# Sequential Edits to a Nanobody Against a Response Regulator Receiver Domain from Leeuwenhoekiella

The target is a response regulator receiver domain-containing protein from Leeuwenhoekiella.

Target sequence: MEQEVFIIDDDKVICKVHQYLIAHVLKTVTSIFVDAAEALDVIQKNSFSKGYLIYLDINMPELNGWEFIKQLERLKNPERFVIILVTSSVDVADKWKASQFECVKGYVEKPLTKAKLINLNW

Starting nanobody (the first baseline): QVQLQESGGGLVQAGGSLRLSCAASGYIFSIDAYGWYRQAPGKEREFVAAISNSGSTGYADSVKGRFTISRDNAKNTVYLQMNSLKPEDTAVYYCAALNYSPLKKVYWGQGTQVTVSS

Predicted starting complex, target first:
């Protein structure tokens, strides 16, 4: 399965920092989205056989991270989505909420570091 | 493998208190957080409280100020102190353990019944 790597965060500076880190650790091309709805539109237009590794912020305007995940789970072949939440939330309840989504495979508190990326083993 | 065993449930009058215990055993080194959930008849399982390895706690709004989660690392036991109990707190209470690394896994206990009478 061909896999795309998306970075979704409403802070453009954070997106650039994460892109640098993720591209160097994973040795792959990444796409930045500051608007989660735009990322969703791209996914909906692409082949249902295409996989996605998504580094996703929770707190975003309009379409927040929780709503983005819910929308992805309603799409055809939701097993193709791998979501790593990357968030400044220190609320342990958010860790538990995240765990209830099958496509959420990791949870990282900001700041994102090389060590944290390697520990996720993705 | 992680096993969770709840105890301390029972029948209590409204306004009373109970303390639930959850003993954890097995490969518990990698657990990131423990939590309590509850399920009333005919309702979905709902979050009650959680505690992380660092001691950070979180609570559902419906229990804030009344319930307290804590842990005793020497006994590998997580507690839920429930004060000012209401009939609406009646449910089966489940202990849970969460690990994200290397693979996401949630472990559940078998549950303990809490019944709060008027």
């Amino acid at each position: 399965m061909e896999q795309e790597v998306f970075i979704i965060d409403d802070d453009k500076v954070i997106c650039k920092v994460h892109q640098y880190l993720i591209a160097h650790v994973l040795k792959t091309v990444t796409s930045i989205f500051v608007d989660a709805a735009e990322a969703l539109d791209v996914i909906q237009k692409n082949s249902f056989s295409k996989g996605y590794l998504i580094y996703l912020d929770i707190n975003m305007p309009e379409l927040n991270g929780w709503e983005f995940i819910k929308q992805l789970e309603r799409l055809k072949n939701p097993e193709r989505f791998v979501i790593i939440l990357v968030t400044s939330s220190v609320d342990v309840a958010d860790k538990w909420k995240a765990s209830q989504f099958e496509c959420v495979k990791g949870y990282v508190e900001k700041p994102l570091t090389k060590a944290k990326l390697i520990n996720l083993n993705w | 493998q992680v096993q969770l065993q709840e105890s301390g449930g029972g029948l209590v009058q409204a306004g009373g208190s109970l303390r639930l215990s959850c003993a954890a055993s097995g490969y518990i080194f990698s657990i990131d957080a423990y939590g309590w959930y509850r399920q009333a008849p005919g309702k979905e399982r709902e979050f009650v409280a959680a505690i992380s390895n660092s001691g950070s706690t979180g609570y559902a709004d419906s229990v804030k100020g009344r319930f307290t989660i804590s842990r005793d690392n020497a006994k590998n036991t997580v507690y839920l102190q429930m004060n000012s109990l209401k009939p609406e707190d009646t449910a089966v209470y489940y202990c849970a353990a969460l690990n994200y690394s290397p693979l996401k896994k949630v472990y559940w206990g078998q549950g303990t019944q809490v019944t709060v009478s008027s």

Every structure described here is a computed model, and each mutant's standing is judged from that model rather than from any measurement of binding.

1. The first mutant carries S52N, in CDR2 of the binder. It comes out far behind the baseline in the prediction, and the baseline stays as it is. In the baseline, the binder's Ser52 packs against Val92, in a helix of the target. With Asn52 the model no longer places the binder confidently, so no replacement contact can be read. A likely reason is size: Asn is bulkier than Ser, and more polar than a Val neighbor rewards.

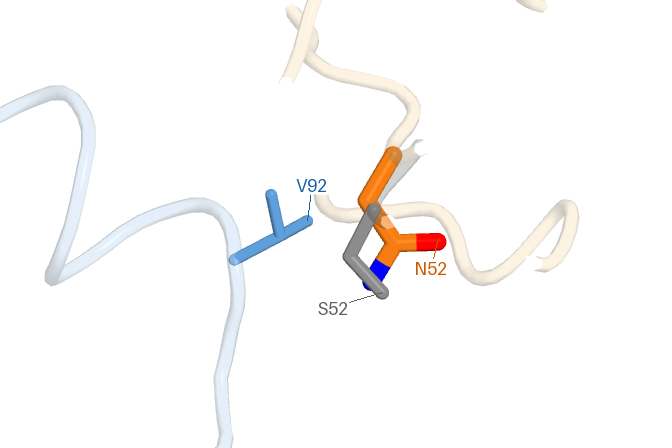
Close-up of S52N, with the old side chain in gray, the new one in orange and the target's Val92 in blue. These views use one predicted model apiece and draw its polar contacts as dashes; a bond that most other predictions lack is treated as absent in the text.

2. The next mutant changes the same CDR2 residue with S52W. Again the prediction puts it far behind, and the baseline is kept. The contact at stake is the same, Ser52 of the binder against Val92 of the target, and once more no trustworthy placement emerges. Trp is hydrophobic, as Val92 is, so polarity cannot be the whole problem; its bulk is the more probable obstacle, which also fits the result with Asn.

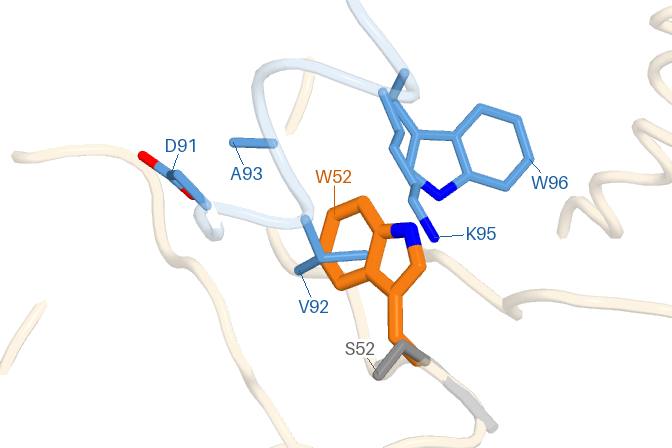
Close-up of S52W, laid onto the earlier design's pose, with target residues Asp91, Val92, Ala93, Lys95 and Trp96.

3. This mutant combines P102N + K104S, both in CDR3. It comes out ahead in the prediction and becomes the new baseline. Pro102 of the binder only grazes the target's Leu120, whereas Asn102 packs on Asn121 and Trp122, in a loop of the target. Lys104 gives up side-chain hydrogen bonds to the backbone of Ser99, Phe101 and Val104, and Ser104 makes only slight contact with the target's Lys105. Elsewhere, the binder's Tyr100 and Ser101 gain backbone-to-backbone hydrogen bonds with Tyr107 and Asn121, and its Leu103 now packs on Ala98. Removing a positive charge close to the target's Lys105 may help, but the two edits are made together and their shares cannot be separated.

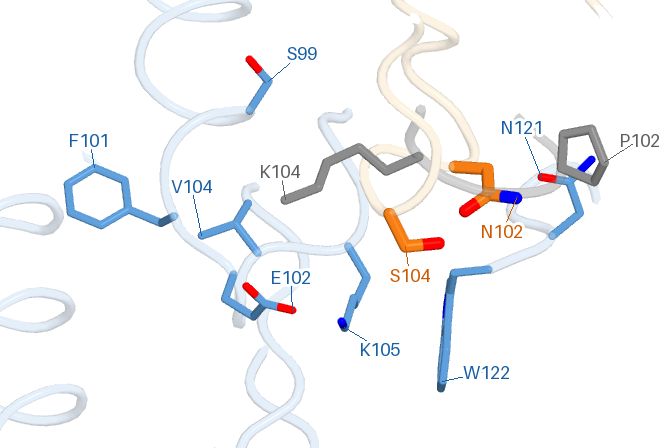
Close-up of P102N + K104S, with target residues Ser99, Phe101, Glu102, Val104, Lys105, Asn121 and Trp122.

4. Here the edit is T57I, in CDR2. The mutant comes out ahead in the prediction, and Ile57 is carried forward in the baseline. Its own contact hardly changes: both Thr57 and Ile57 only brush the target's Val92. The differences lie nearby, where the binder's Ser56 gains a side-chain hydrogen bond to the backbone of Val92 and its Leu98 packs on Lys95 again. The gain may therefore be indirect, since the contacts of Ile57 itself do not explain it.

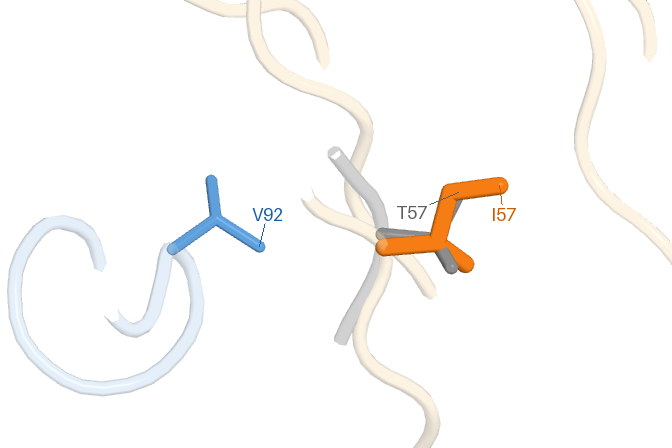
Close-up of T57I, with the target's Val92.

5. Two edits come together in this mutant, A50Y in CDR2 and Y100H in CDR3. It falls far behind in the prediction, leaving the baseline unchanged. Ala50 of the binder packs on the target's Val92 and Trp96, while Tyr100 packs on Lys95 and shares a backbone-to-backbone hydrogen bond with Tyr107. None of this can be traced in the mutant, whose placement is uncertain. A large Tyr in place of a small Ala could plausibly crowd the helix, but the pair does not show which edit does the harm.

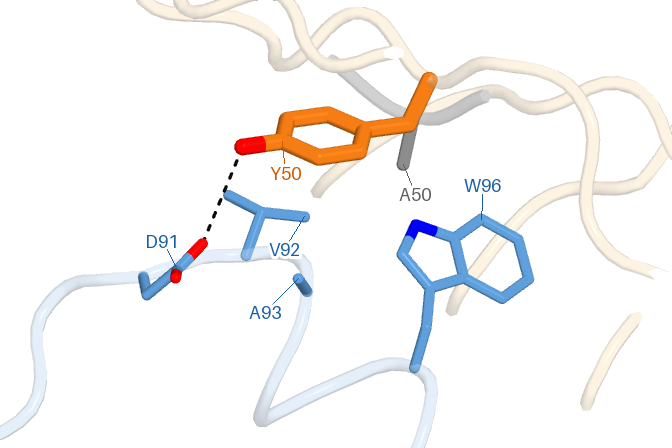
Close-up of A50Y, with target residues Asp91, Val92, Ala93 and Trp96.

6. S101I alters the middle of CDR3. The mutant comes out far behind in the prediction, so Ser101 remains in the baseline. That Ser packs on the target's Asn119, at the end of a helix, and its backbone hydrogen-bonds with the backbone of Asn121. With Ile101 the model offers no dependable arrangement of the two chains. The larger, purely hydrophobic side chain is probably a poor match for a polar Asn.

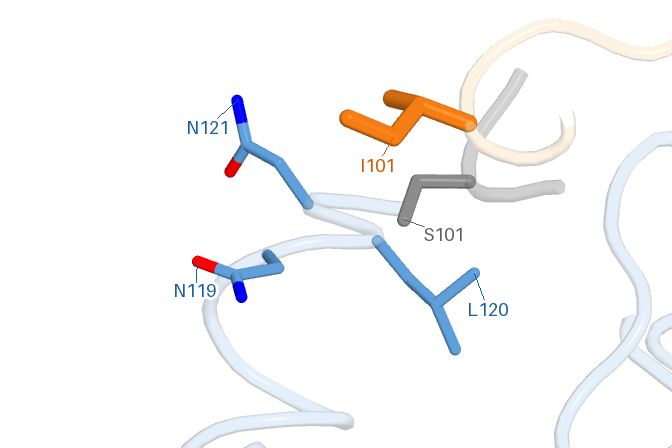
Close-up of S101I, with target residues Asn119, Leu120 and Asn121.

7. The mutant S56N + L98R joins an edit in CDR2 to one in CDR3. In the prediction it lands far behind, and the baseline stands. The binder's Ser56 hydrogen-bonds through its side chain to the backbone of Val92 and packs on that residue; its Leu98 packs on Lys95, Trp96 and Ser99 of the target. The mutant has no reliable placement. Arg98 would bring a positive charge toward Lys95, a likely source of repulsion, though the effect of S56N is not isolated.

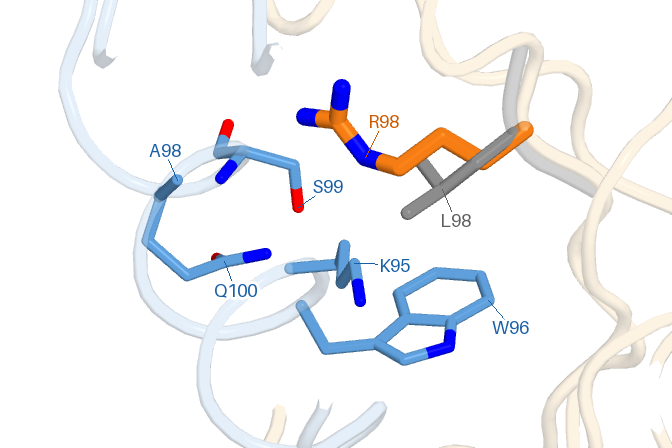
Close-up of L98R, laid onto the earlier design's pose, with target residues Lys95, Trp96, Ala98, Ser99 and Gln100.

8. The edit S101W returns to the middle of CDR3. This mutant, too, comes out far behind in the prediction, and the baseline keeps Ser101. The contacts at risk are the packing on the target's Asn119 and the backbone pairing with Asn121, and the model cannot position Trp101 with confidence. As with Ile, the added bulk seems the simplest explanation.

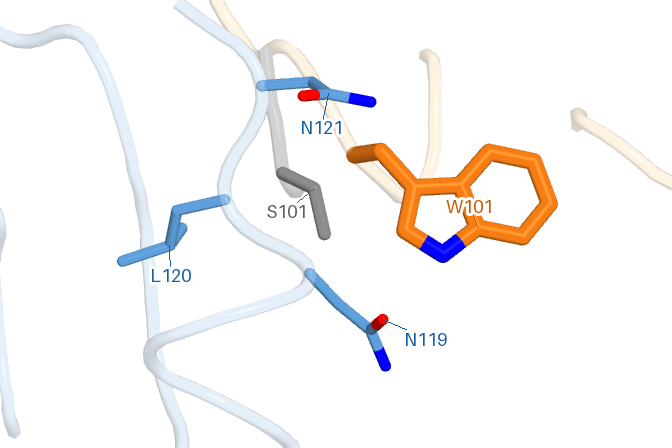
Close-up of S101W, with target residues Asn119, Leu120 and Asn121.

9. L103R changes a residue late in CDR3. The prediction places the mutant far behind, and the baseline is retained. Leu103 is among the best-connected residues of the binder: it packs on the target's Ala98, Ser99, Val104, Lys105 and Gly106, and its backbone hydrogen-bonds with that of Lys105. With Arg103, the pose is no longer credible. A positive charge beside Lys105, in place of a hydrophobic side chain, is probably unfavorable.

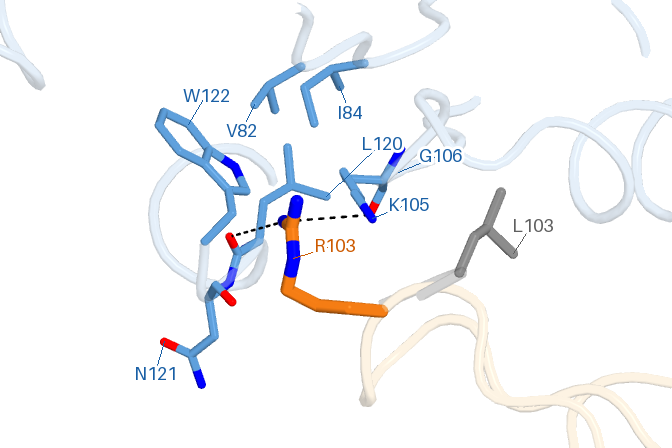
Close-up of L103R, with target residues Val82, Ile84, Lys105, Gly106, Leu120, Asn121 and Trp122.

10. In CDR2, S56G strips a side chain down to hydrogen. The mutant comes out behind in the prediction, by less than those that fall far behind, and Ser56 is kept. Gly56 can no longer make the side-chain hydrogen bond to the backbone of the target's Val92, and only grazes that residue. The binder's Leu98 also loses its packing on Lys95. The missing hydroxyl is a reasonable cause.

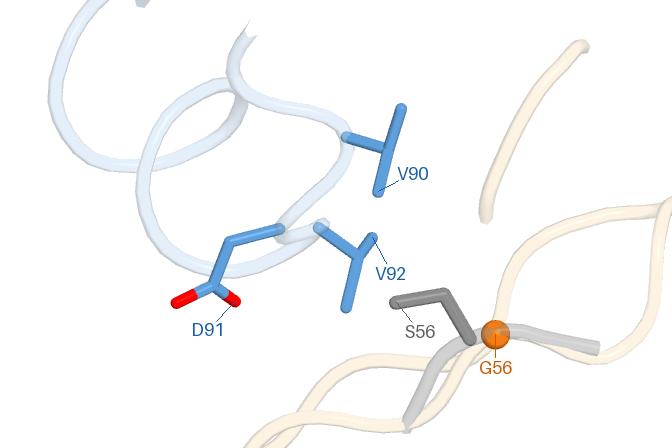
Close-up of S56G, with target residues Val90, Asp91 and Val92.

11. A33S is an edit in CDR1. The mutant comes out far ahead in the prediction and becomes the new baseline. Ala33 of the binder makes only faint contact with Val92 and Trp96 of the target, while Ser33 forms a hydrogen bond with Trp96. The added hydroxyl probably accounts for much of the gain, as it supplies a polar partner for Trp96 at almost no cost in size.

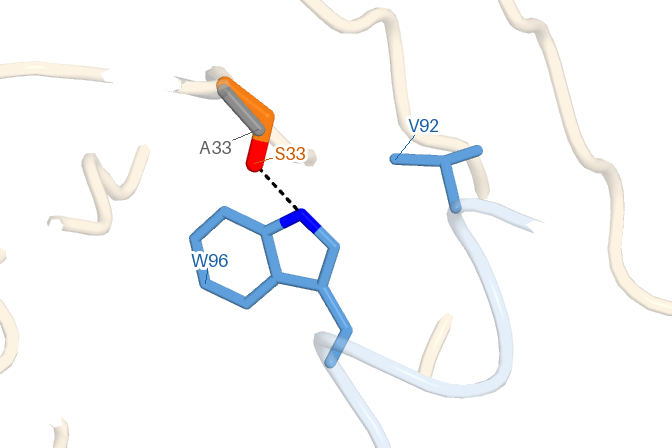
Close-up of A33S, with target residues Val92 and Trp96.

12. Also in CDR1, G35R replaces the smallest residue with a long, charged one. The mutant comes out far behind in the prediction, and the baseline does not move. Gly35 of the binder scarcely meets the target's Trp96, so little direct contact is at stake, yet the pose loses its reliability with Arg35. Bulk and positive charge, with the target's Lys95 nearby, are both plausible causes.

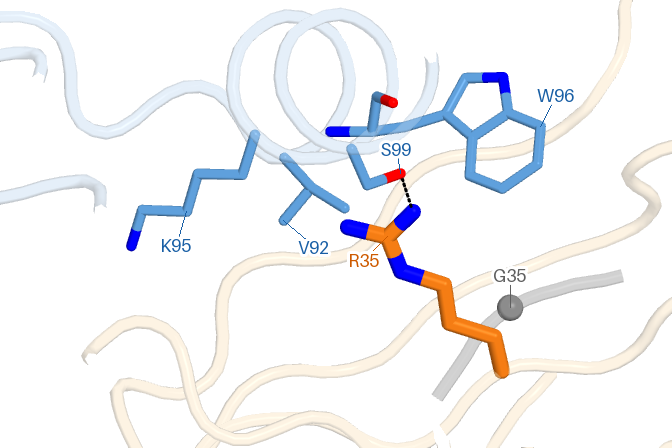
Close-up of G35R, with target residues Val92, Lys95, Trp96 and Ser99.

13. L103A shortens the hydrophobic side chain late in CDR3. It comes out far behind in the prediction, and Leu103 stays. Of the broad packing made by Leu103, Ala103 keeps only the part on the target's Gly106, and the backbone hydrogen bond with Lys105 disappears. Binder residues Tyr100, Ser101 and Asn102 lose contacts as well. New ones arise, including a salt bridge from the binder's Asp32 to Lys95, but they do not make up the difference. Ala is probably too small to fill the space.

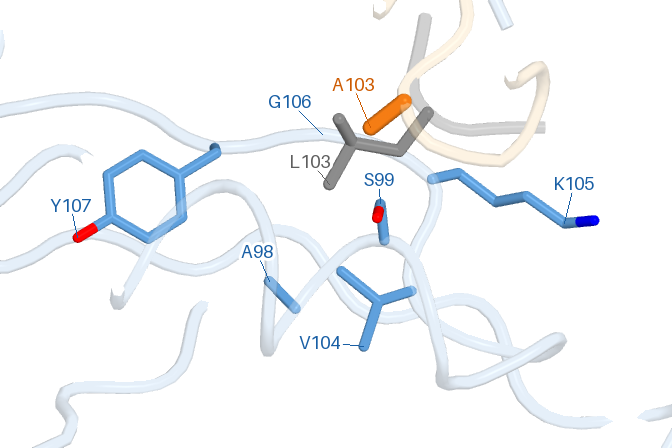
Close-up of L103A, with target residues Ala98, Ser99, Val104, Lys105, Gly106 and Tyr107.

14. S101T adds a single methyl group in CDR3 and keeps the hydroxyl. The mutant nevertheless comes out far behind in the prediction, and the baseline holds. Thr101 retains the backbone pairing with the target's Asn121 but loses the side-chain hydrogen bond to Asn119. The binder's Tyr100 also loses its packing on Lys95 and its backbone pairing with Tyr107, while Asp32 gains a salt bridge with Lys95. Even this small increase in size appears to be poorly tolerated.

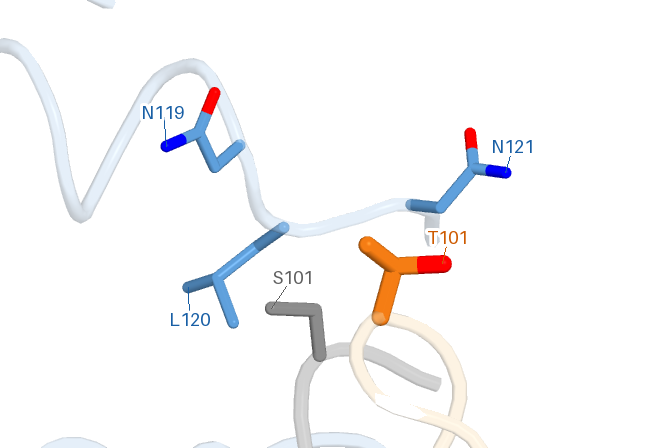
Close-up of S101T, with target residues Asn119, Leu120 and Asn121.

15. With L103T, a shorter and more polar side chain takes the place of Leu103. The mutant comes out far behind in the prediction, so Leu103 is kept again. Thr103 packs only on the target's Ser99 and gains a side-chain hydrogen bond to the backbone of Val104, but the wider packing and the backbone pairing with Lys105 are gone. One new hydrogen bond seems a poor exchange for so much hydrophobic contact.

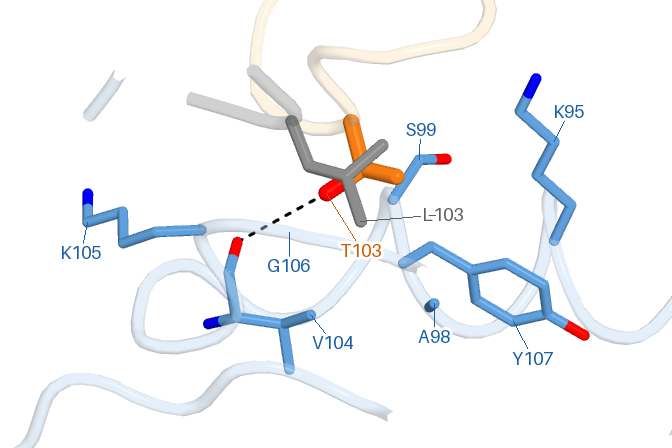
Close-up of L103T, with target residues Lys95, Ala98, Ser99, Val104, Lys105, Gly106 and Tyr107.

16. L98Y puts an aromatic ring near the start of CDR3. In the prediction this mutant comes out far behind, and the baseline retains Leu98. That Leu packs on Lys95, Trp96 and Ser99 along a helix of the target, and with Tyr98 the model gives no pose worth interpreting. The larger, rigid ring probably does not fit where the Leu does.

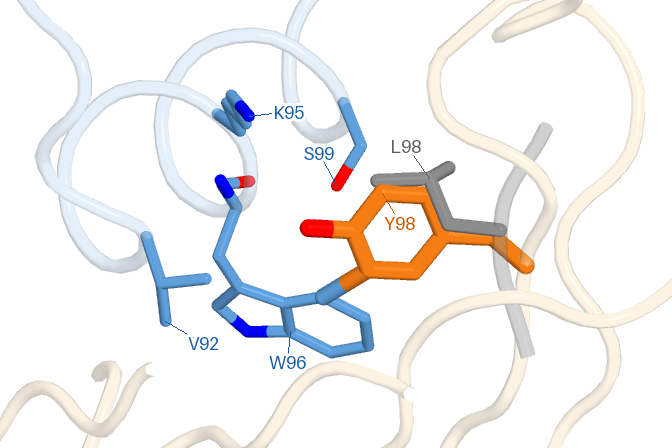
Close-up of L98Y, with target residues Val92, Lys95, Trp96 and Ser99.

17. S104D introduces a negative charge in CDR3. The mutant comes out behind in the prediction, and Ser104 stays in the baseline. Asp104 does what its charge suggests, packing on the target's Lys105 and forming a salt bridge with it, where Ser104 has only marginal contact. Yet the binder's Leu98 loses its packing on Lys95, Ser101 its backbone pairing with Asn121, and Asn102 its packing on Asn121. The new salt bridge probably does not repay these losses.

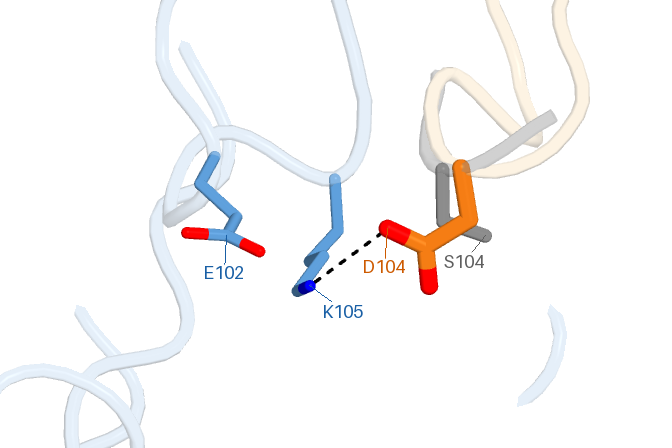
Close-up of S104D, with target residues Glu102 and Lys105.

18. Y100M exchanges an aromatic CDR3 residue for a flexible one. The mutant comes out behind in the prediction, and Tyr100 remains. Met100 still packs on the target's Lys95, adds packing on Tyr107 and keeps the backbone pairing there. Asp32 of the binder gains a salt bridge with Lys95, while Leu103 stops packing on Ser99. On balance these contacts do not explain the deficit, and its cause stays open.

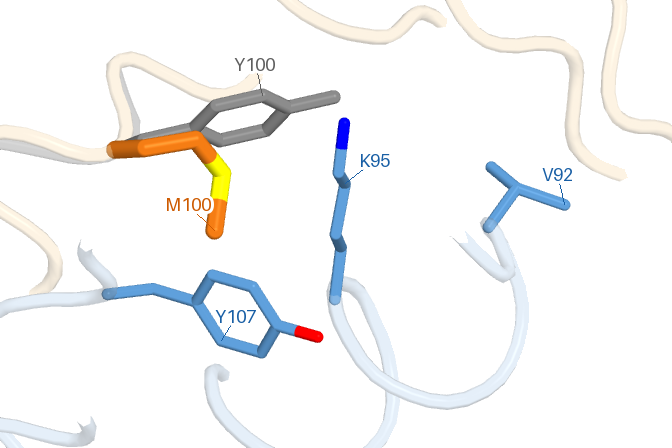
Close-up of Y100M, with target residues Val92, Lys95 and Tyr107.

19. The mutant Y34F + S56T pairs an edit in CDR1 with one in CDR2. It comes out far behind in the prediction, and the baseline is unchanged. Residue 34 of the binder just touches the target's Trp96 either way. Thr56 still packs on Val92 but loses the side-chain hydrogen bond to its backbone, and the binder's Ser52 no longer packs on Val92. The lost hydrogen bond may matter, although the two edits are not tested apart.

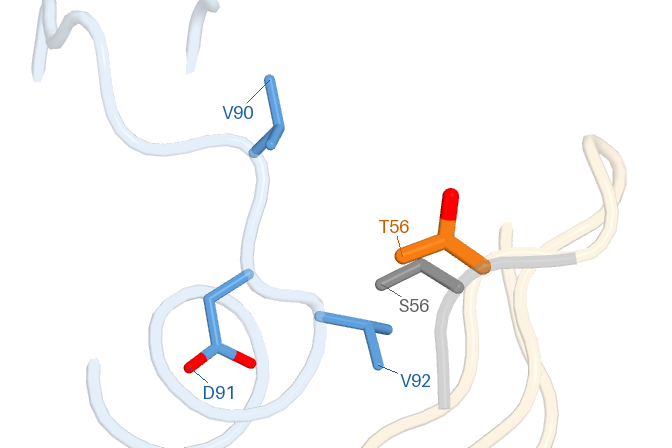
Close-up of S56T, with target residues Val90, Asp91 and Val92.

The overall best design is therefore the baseline set by A33S, which also carries P102N + K104S and T57I. It comes out far ahead of the starting nanobody in the prediction.

Final design: QVQLQESGGGLVQAGGSLRLSCAASGYIFSIDSYGWYRQAPGKEREFVAAISNSGSIGYADSVKGRFTISRDNAKNTVYLQMNSLKPEDTAVYYCAALNYSNLSKVYWGQGTQVTVSS

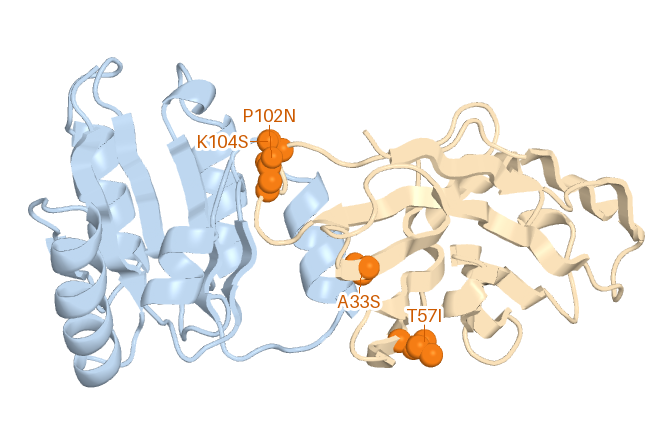
The whole final complex, with the target in pale blue, the binder in pale orange and the side chains that differ from the start as orange spheres.

What the predictions favor against this target is a close fit around the helix holding Val92, Lys95, Trp96 and Ser99, extended by CDR3 toward Lys105 and Asn121. Position 103 of the binder needs a hydrophobic side chain the size of Leu: Ala, Thr and Arg all fall far behind. Position 98 also favors Leu, since Tyr fails alone and Arg fails alongside another edit. Positions 52 and 101 call for a small Ser, and at 101 even Thr is too much. Ser56 is worth keeping for its hydrogen bond to the backbone of Val92; Gly alone is worse, while Asn and Thr are tested only in pairs. Ser33 is the clearest single gain, giving Trp96 a hydrogen-bonding partner. Tyr100 is preferred over Met for reasons the contacts leave unclear.

Ile57 helps without an obvious contact of its own, and Asn102 with Ser104 helps as a pair. The edits to avoid are bulk at tightly packed positions, as with Arg at 35, and positive charge near Lys95 and Lys105. A new salt bridge is no guarantee either: Asp104 gains one with Lys105 and still comes out behind.